Client: One glutamate stands out on this target: it sits between two histidines on a helix, the kind of cluster that usually holds a zinc ion in this enzyme family. What are we looking at, and what is meant to bind there?

Consultant: The target is an ImmA/IrrE family metallo-endopeptidase from Galactobacter valiniphilus, possibly a single domain of it. The binder is a 94-residue miniprotein that faces the target with its helices 3 and 4 and its C-terminal loop. Every structure here, and every effect on binding, is a computed estimate; none was measured at the bench.

Client: Here are the two chains, each numbered from its first residue.
Target: MRWLSGVDHIVMPLTPGLHGLTDGRTFIATRIGLTKTEEGCAVMHEIVHVLLGHDGHQPQAIEREVREIAAQMLIPIGELEKELCWASSEGELADSLGVTVAVLRDRLNLPDARALMERAHFQEWT
Starting binder: SEEMKKVFEELEEELKEVLKSDDEKVVDEFLVEVLKEFGKLDKELAEEIAEGIKKAKTLRQKKRYAIITLKDFKALFKQKELQENFGDGNVYEQ

Predicted starting complex, target first:
């Protein structure tokens, strides 16, 4: 995934709290010092922008859709199903799936994940 | 502030012309200008970015750093002036 044709990955200093950015066409930049999990999530988010041809600032609704697409690509429903029953916390589930908690939350809010949790009589961690 | 919105608008217009240039000095001068404004918000980060940019060996790489640095400057401004939290869900800029 990292090596889409014609898209380079640059690691460099960025504002703390900003994990990634892209021009939507030729490169993705990620912040130096991210964990491997954080970098992977940032790369996927920016790749979705590139795949959708976004070459500028996007409205909040579109950014939400990008987060939803990235979460689905990072957490296929089958992988969620396998790991859901073993996790004793949100953080443990995110760790086992190799994603950040924010990405996991984006995934769990989608209709297919909600249906999965309902069928399993899943109760969210408290 | 309205003054910073004007600065960003001017820098974005300037970047369009900078990206069309074949002269490395044009790109270098733009980077100096952006990092100067960036440094008003965070001097240490601007200096760190400036050091990283010295690794650029080609006009193409310098142009990419110009794009990255302006986008990062906008993100820093949003963080500091608008008090936007860059949580996991909002840690990306386009």
């Amino acid at each position: 995934m990292r090596w889409l044709s014609g898209v380079d990955h640059i690691v460099m200093p960025l504002t703390p709290g900003l994990h990634g950015l892209t021009d939507g066409r030729t490169f993705i930049a990620t912040r130096i010092g991210l964990t491997k999990t954080e970098e992977g999530c940032a790369v996927m988010h920016e790749i979705v922008h590139v795949l959708l041809g976004h070459d500028g600032h996007q409205p909040q609704a579109i950014e939400r859709e990008v987060r939803e697409i990235a979460a689905q690509m990072l957490i296929p429903i089958g992988e969620l199903e396998k790991e859901l029953c073993w996790a004793s916390s949100e953080g443990e589930l995110a760790d086992s799936l190799g994603v950040t908690v924010a990405v996991l939350r984006d995934r769990l809010n989608l209709p297919d994940a909600r249906a999965l949790m309902e069928r399993a009589h899943f109760q969210e961690w408290t | 502030s309205e003054e910073m919105k004007k600065v960003f608008e001017e820098l974005e217009e300037e970047l369009k012309e900078v990206l069309k240039s074949d002269d490395e000095k044009v790109v270098d001068e733009f980077l100096v200008e952006v990092l100067k404004e960036f440094g008003k918000l965070d001097k240490e980060l601007a200096e760190e970015i400036a050091e990283g940019i010295k690794k650029a060996k080609t006009l193409r790489q310098k142009k990419r750093y110009a794009i990255i640095t302006l986008k990062d400057f906008k993100a820093l401004f949003k963080q500091k002036e608008l008090q936007e939290n860059f949580g996991d869900g909002n840690v990306y800029e386009q």

Client: The first trial joins R64Q + Q83R + Q94N, the first two in helix 4 and the third in the C-terminal loop. If the binder carried them, would its binding to the target get stronger?

Consultant: Yes, it is predicted to get stronger, so all three mutations enter the parent sequence. Binder R64 had a salt bridge with target D8; Q64 replaces it with an H-bond and still rests against F27. Binder Q94 only grazed T22, whereas N94 H-bonds to H49, beside the metal-site glutamate E46, and to the backbone of H54 and G56. R83 meets nothing on the target. The new polar contacts of N94 may help, but the trio can't be separated.

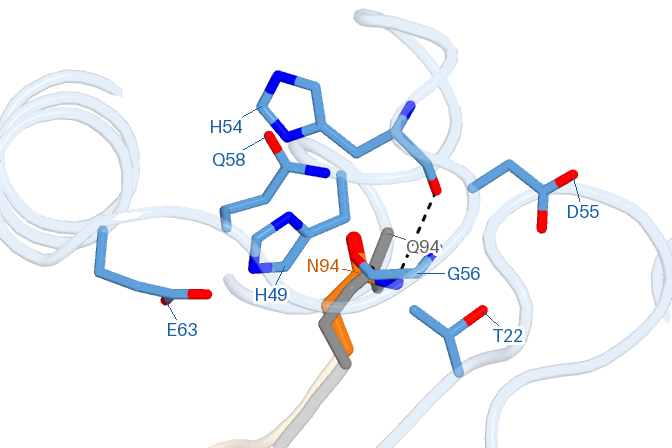
Q94N in the binder, with the old side chain gray, the new one orange, and target residues T22, H49, H54, D55, G56, Q58 and E63 blue. The close-ups each come from a single predicted structure, whose polar contacts are dashed; the text counts only contacts that most of the models share.

Client: Next, E2K + L45M + K71Y, in helices 1, 3 and 4. How do they change affinity for the target?

Consultant: They probably lower it, and by a large margin in the prediction, so the parent sequence stands. M45 still covers target L14 and T15 and adds P13. Y71 merely grazes L21, which K71 had covered, and K2 touches nothing. The whole binder shifts, though: E48 leaves P13 and F86 leaves G17. That shift is the likeliest culprit, and which mutation causes it is unclear.

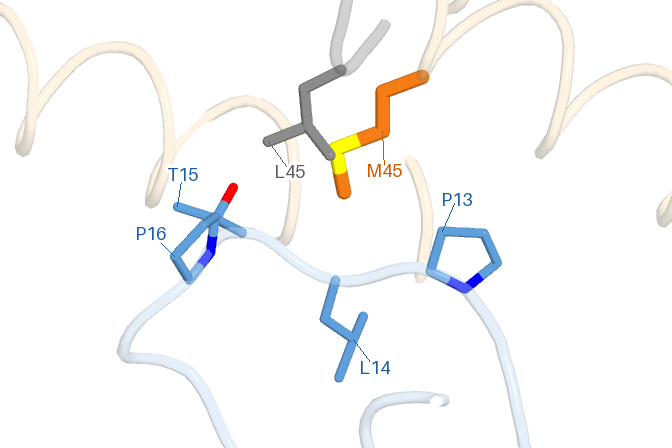
L45M in the binder, beside target residues P13, L14, T15 and P16.

Client: Now L76N + K78R, both in helix 4. Do they impair binding of this binder to the target?

Consultant: No, they are predicted to improve it, and both are carried forward. L76 lay against target T15; N76 keeps that contact and adds an H-bond to the T15 side chain. A polar side chain can make that bond and leucine can't, which plausibly helps. K78 only brushed H57, and R78 has no steady contact here, so its share is unknown.

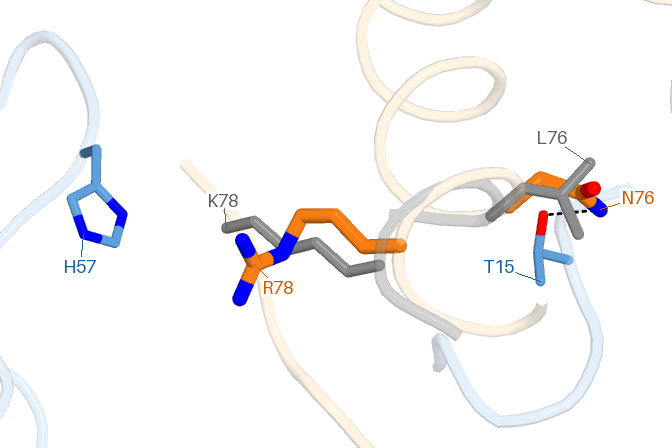
L76N and K78R in the binder, beside target residues T15 and H57.

Client: Take I68L + V91L, one in helix 4 and one in the loop. Is the interaction with the target likely to be reinforced?

Consultant: No, it is likely undermined, according to the prediction, and the parent sequence is kept. I68 sits in a greasy patch of target I10, M12, L21, F27 and A29, and L68 touches all five as well. L91 keeps the backbone H-bonds of V91 to G17 and H19. Elsewhere, binder D72 loses its packing against T15. These contacts don't really explain the drop; leucine's different shape may fit the patch less well.

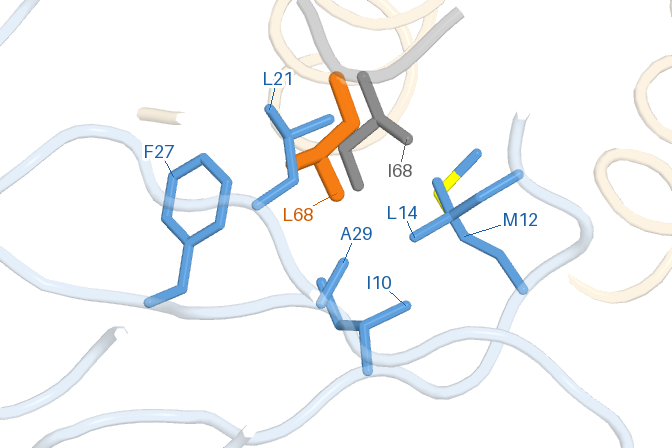
I68L in the binder, beside target residues I10, M12, L14, L21, F27 and A29.

Client: Were the binder to carry R60Q + I67F + A75L, all in helix 4, how would it fare against the target relative to the parent sequence?

Consultant: Likely worse, by the prediction, so none is kept. R60 forms a salt bridge with target D8 and H-bonds to the backbone of G6; Q60 holds neither. F67 gains D23 while keeping F27, and L75 gains L18, yet binder Y92 lets go of H19. Glutamine has no charge to pair with D8, a plausible part of the loss, though three mutations changed at once.

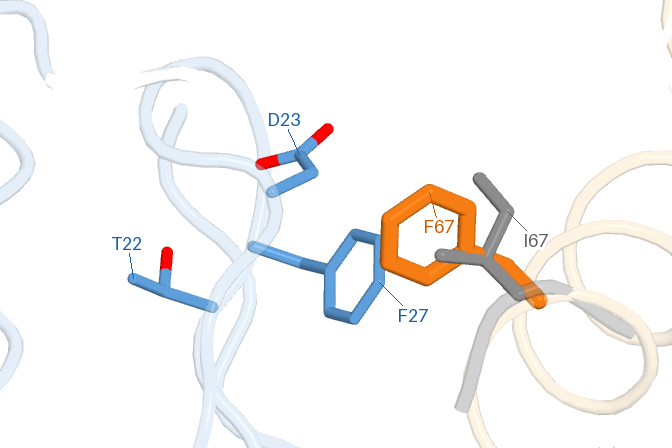
I67F in the binder, beside target residues T22, D23 and F27.

Client: If the binder carried K43P + D72N, in helices 3 and 4, would its binding to the target get stronger?

Consultant: No, it is predicted to stay about the same, and the parent sequence remains. Position 43 touches nothing before or after. D72 H-bonds to the side chain and backbone of target T15 and leans on L14. N72 keeps those contacts and adds an H-bond to the backbone of P13, while binder I49 loses P13. Asparagine is also polar, which may be why little changes.

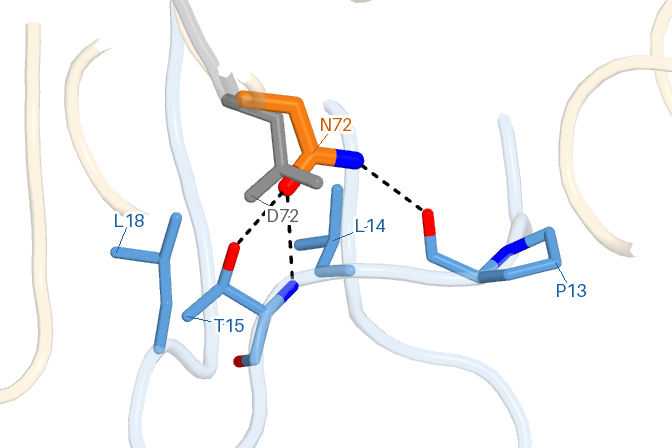
D72N in the binder, beside target residues P13, L14, T15 and L18.

Client: How do I67M + I68F + G89D change affinity for the target, with two mutations in helix 4 and one in the loop?

Consultant: They probably lower it, the prediction says, and they are dropped. M67 reaches target D23 as well as F27, F68 adds T22 and I28 to its greasy patch, and D89 gains a salt bridge with target R67. Against that, binder Q64 loses its H-bond to D8. That loss may contribute, but the contacts alone don't account for the result: more contact isn't always a better fit.

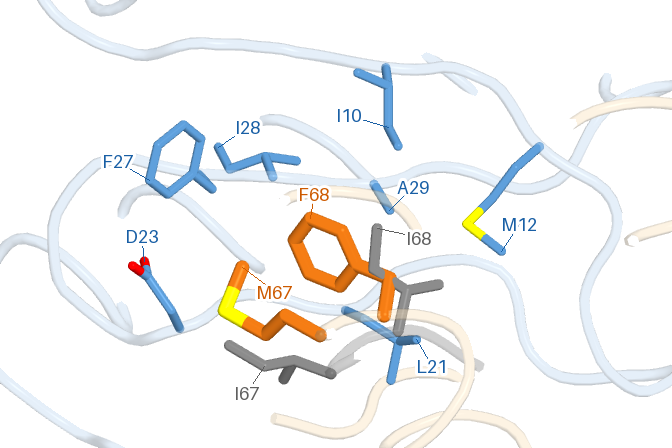
I67M and I68F in the binder, beside target residues I10, M12, L21, D23, F27, I28 and A29.

Client: Do L45W + I68N + E93D, in helix 3, helix 4 and the loop, impair binding of this binder to the target?

Consultant: Yes, binding is predicted to be badly impaired, and the parent sequence stays. The model finds no placement it trusts, so there are no new contacts to read. At stake were L45 against target P13, L14 and T15, I68 in its greasy patch, and E93 beside L18. Polar N68 among those greasy residues is a likely problem, though bulky W45 could be another.

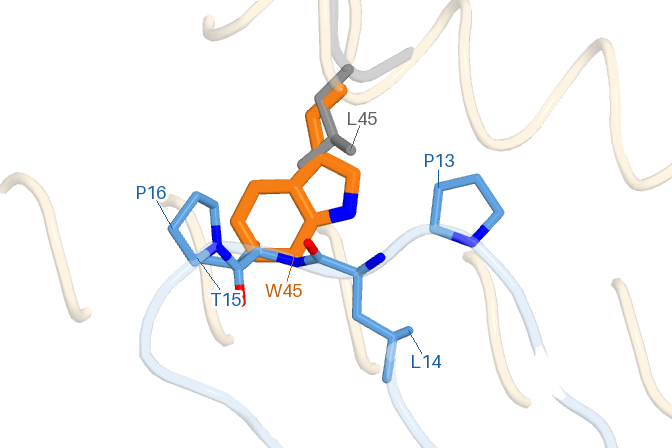
L45W laid onto the earlier design's pose, beside target residues P13, L14, T15 and P16.

Client: Is the interaction with the target likely to be reinforced by L19I + I67T + K71Y, the first in helix 1 and the others in helix 4?

Consultant: Yes, likely reinforced, in the prediction, and all three join the parent sequence. K71 only covered target L21; Y71 covers L21 and G56 and H-bonds to D55. T67 still rests on F27, and I19 just brushes R25. Binder R78 now H-bonds to H57, while Y92 gives up A42 and H45. Tyrosine offers both an aromatic ring and a polar hydroxyl, which may suit this spot, but K71Y also appeared in the losing second trial, so its neighbors matter.

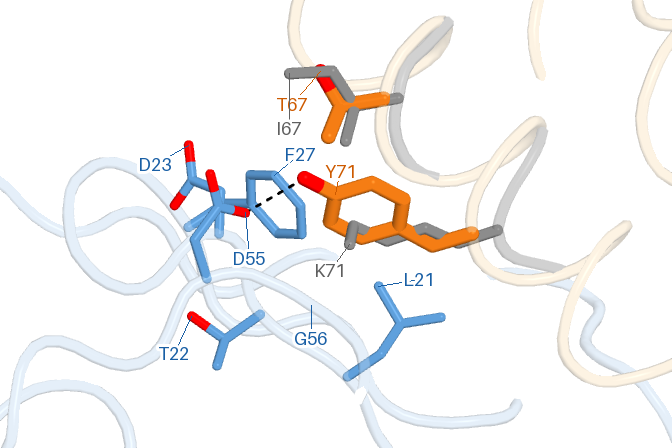
I67T and K71Y in the binder, beside target residues L21, T22, D23, F27, D55 and G56.

Client: Were the binder to carry Q64D + D72R + Q79M, all in helix 4, how would it fare relative to the parent sequence?

Consultant: Likely far worse, by the prediction, so the parent sequence holds. No reliable placement emerges. Three polar contacts were at risk: Q64 with target D8 and the T26 backbone, D72 with T15, and Q79 with the P16 backbone. D64 would put a second negative charge near D8, a plausible source of repulsion, but the three can't be told apart.

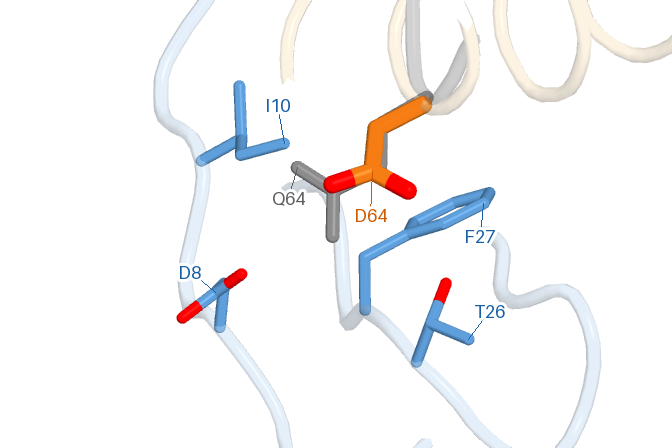
Q64D laid onto the earlier design's pose, beside target residues D8, I10, T26 and F27.

Client: If the binder carried I49T + E84K, in helices 3 and 4, would its binding to the target get stronger?

Consultant: No, it is expected to stay about the same, and neither is adopted. I49 rests on target M12 and P13, while the smaller T49 only skims them. Position 84 faces no target residue. The contact at 49 probably contributes little.

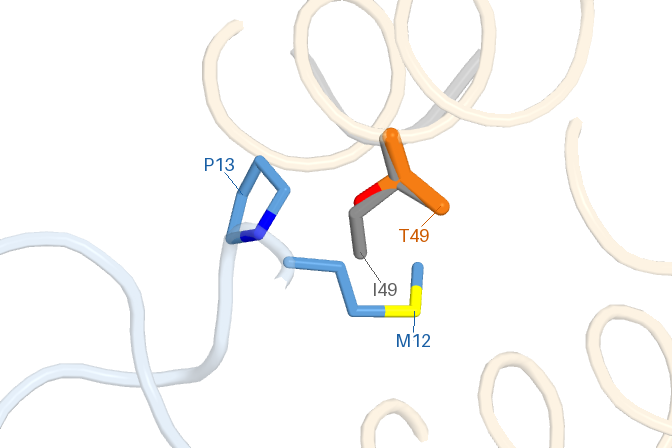
I49T in the binder, beside target residues M12 and P13.

Client: How does D72N + K74H, in helix 4, change affinity for the target?

Consultant: It probably lowers it, the model suggests, so the parent sequence is unchanged. N72 again keeps its H-bonds to target T15, and position 74 touches nothing. But the binder shifts, and Y71 loses both L21 and its H-bond to D55. Losing those contacts may explain the drop; what triggers the shift is unclear.

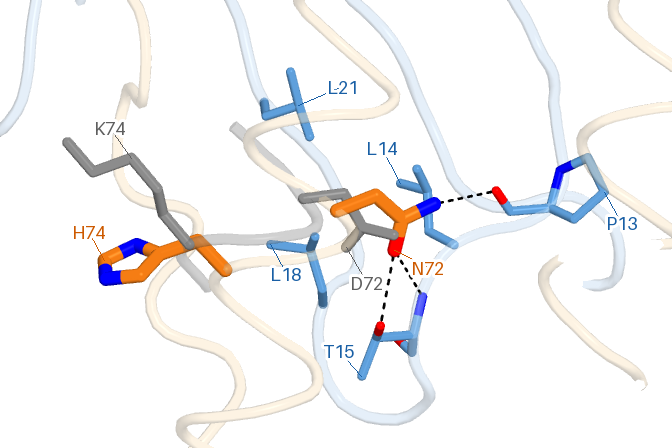
D72N and K74H in the binder, beside target residues P13, L14, T15, L18 and L21.

Client: Does Y71F + D72L, again in helix 4, impair binding of this binder to the target?

Consultant: Yes, severely, according to the prediction, and the pair is discarded. The binder gets no dependable placement. F71 lacks the hydroxyl needed to H-bond with target D55, and L72 can't make the side-chain H-bonds that D72 makes to T15. Losing that polarity is a reasonable explanation, with the blame unassigned between the two.

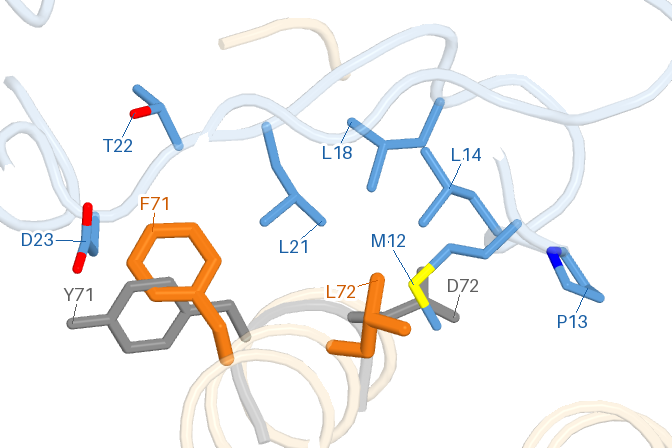
Y71F and D72L in the binder, beside target residues M12, P13, L14, L18, L21, T22 and D23.

Client: Is the interaction with the target likely to be reinforced by L45M + I49T + E93L, two in helix 3 and one in the loop?

Consultant: No, it is likely left as is, by the prediction, and the parent sequence continues. M45 keeps target P13 and L14 but loses T15, T49 again only skims M12 and P13, and L93 stays against L18 as E93 did. Methionine is greasy like leucine, which may be why the swap is tolerated here.

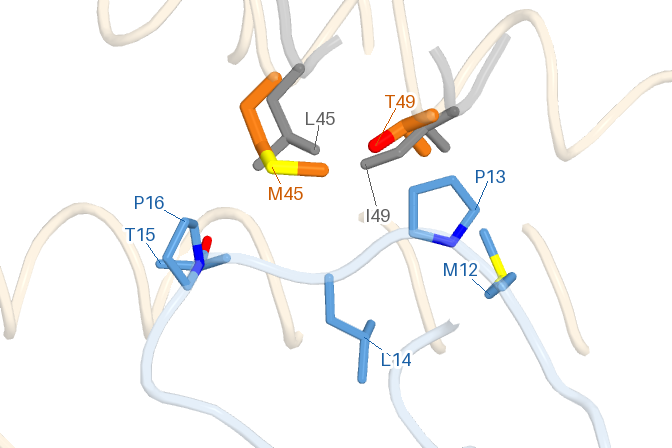
L45M and I49T in the binder, beside target residues M12, P13, L14, T15 and P16.

Client: Were the binder to carry V91E + Y92F + N94P, all in the loop, how would it fare relative to the parent sequence?

Consultant: Likely on par with it, in the prediction, so nothing is carried over. E91 loses a faint touch on target G17, and F92 loses H19. N94, which by now only brushes H45, E46, H49 and E63, gives way to P94 resting on L18. The loop's contacts appear to matter little here.

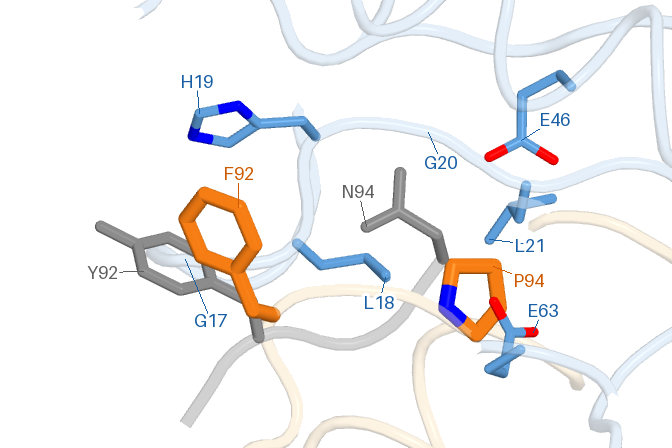
Y92F and N94P in the binder, beside target residues G17, L18, H19, G20, L21, E46 and E63.

Client: If the binder carried I49T + E93L, in helix 3 and the loop, would its binding to the target get stronger?

Consultant: No, it is predicted to stay about the same, and the parent sequence remains. T49 skims target M12 and P13, and L93 keeps L18. Binder R78 loses its H-bond to H57, with no clear predicted cost.

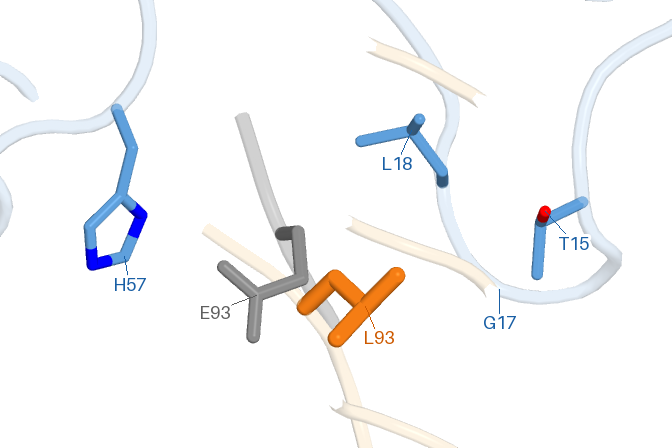
E93L in the binder, beside target residues T15, G17, L18 and H57.

Client: How does L45I + Y65F + A75L, in helices 3 and 4, change affinity for the target?

Consultant: It probably lowers it, by a large predicted margin, and the parent sequence stays. No trustworthy placement results. L45 had covered target P13, L14 and T15, Y65 had covered I10 and M12, and A75 had brushed L18. All three swaps look mild, and the contacts don't show which one does the damage.

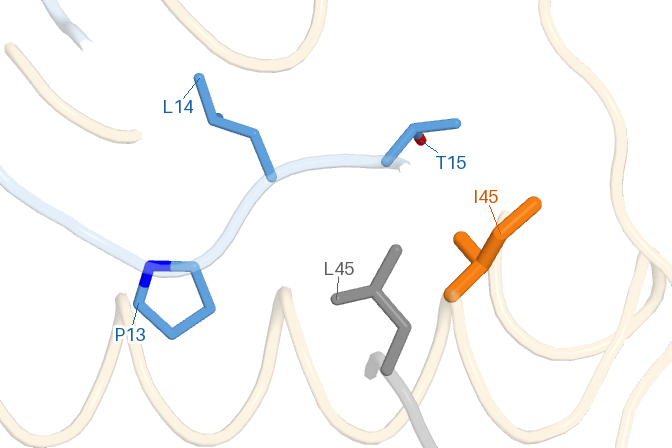
L45I laid onto the earlier design's pose, beside target residues P13, L14 and T15.

Client: Which design comes out on top?

Consultant: The one from the ninth trial, carrying R64Q + Q83R + Q94N + L76N + K78R + L19I + I67T + K71Y. It is predicted to bind far better than the starting binder, with a confidently modelled interface.
Final binder: SEEMKKVFEELEEELKEVIKSDDEKVVDEFLVEVLKEFGKLDKELAEEIAEGIKKAKTLRQKKQYATITLYDFKANFRQKELRENFGDGNVYEN

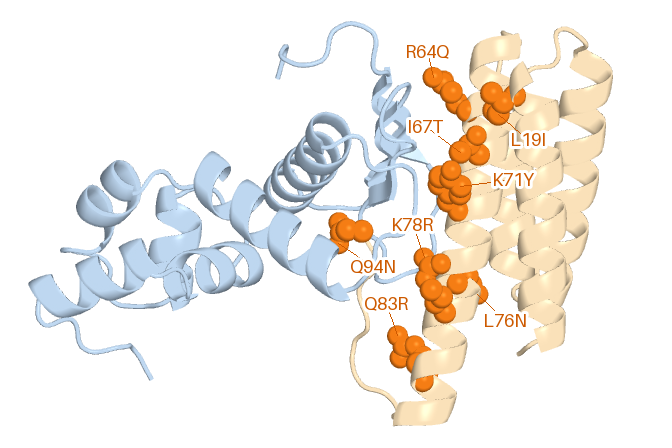
The whole final complex, with the target pale blue, the binder pale orange, and side chains that differ from the start shown as orange spheres.

Client: So what does this target want from a binder?

Consultant: The predictions favor a helix 4 that is greasy in the middle and polar around it. Keep isoleucine at 68, against target I10, M12, L21, F27 and A29: leucine, phenylalanine and asparagine all appeared in losing sets, though never alone. Keep R60 for its salt bridge with D8, and a neutral glutamine at 64, since the set with aspartate there fared far worse.

Near target T15, use polar side chains: asparagine at 76 and aspartate at 72. Asparagine at 72 held level once and lost once, while arginine and leucine there came in failing sets. Tyrosine at 71 can reach L21, G56 and D55, but only if the binder's pose holds. Threonine at 67 sat in a winning set, phenylalanine and methionine in losing ones.

In helix 3, leucine at 45 is the safe choice; methionine has a mixed record, and tryptophan and isoleucine came in failing sets. Position 49 tolerates threonine, and the loop tolerates several swaps, so neither looks like the place to seek large gains. Above all, avoid greasy side chains where T15 or D55 offers an H-bond, polar ones in the greasy patch, and extra negative charge beside D8.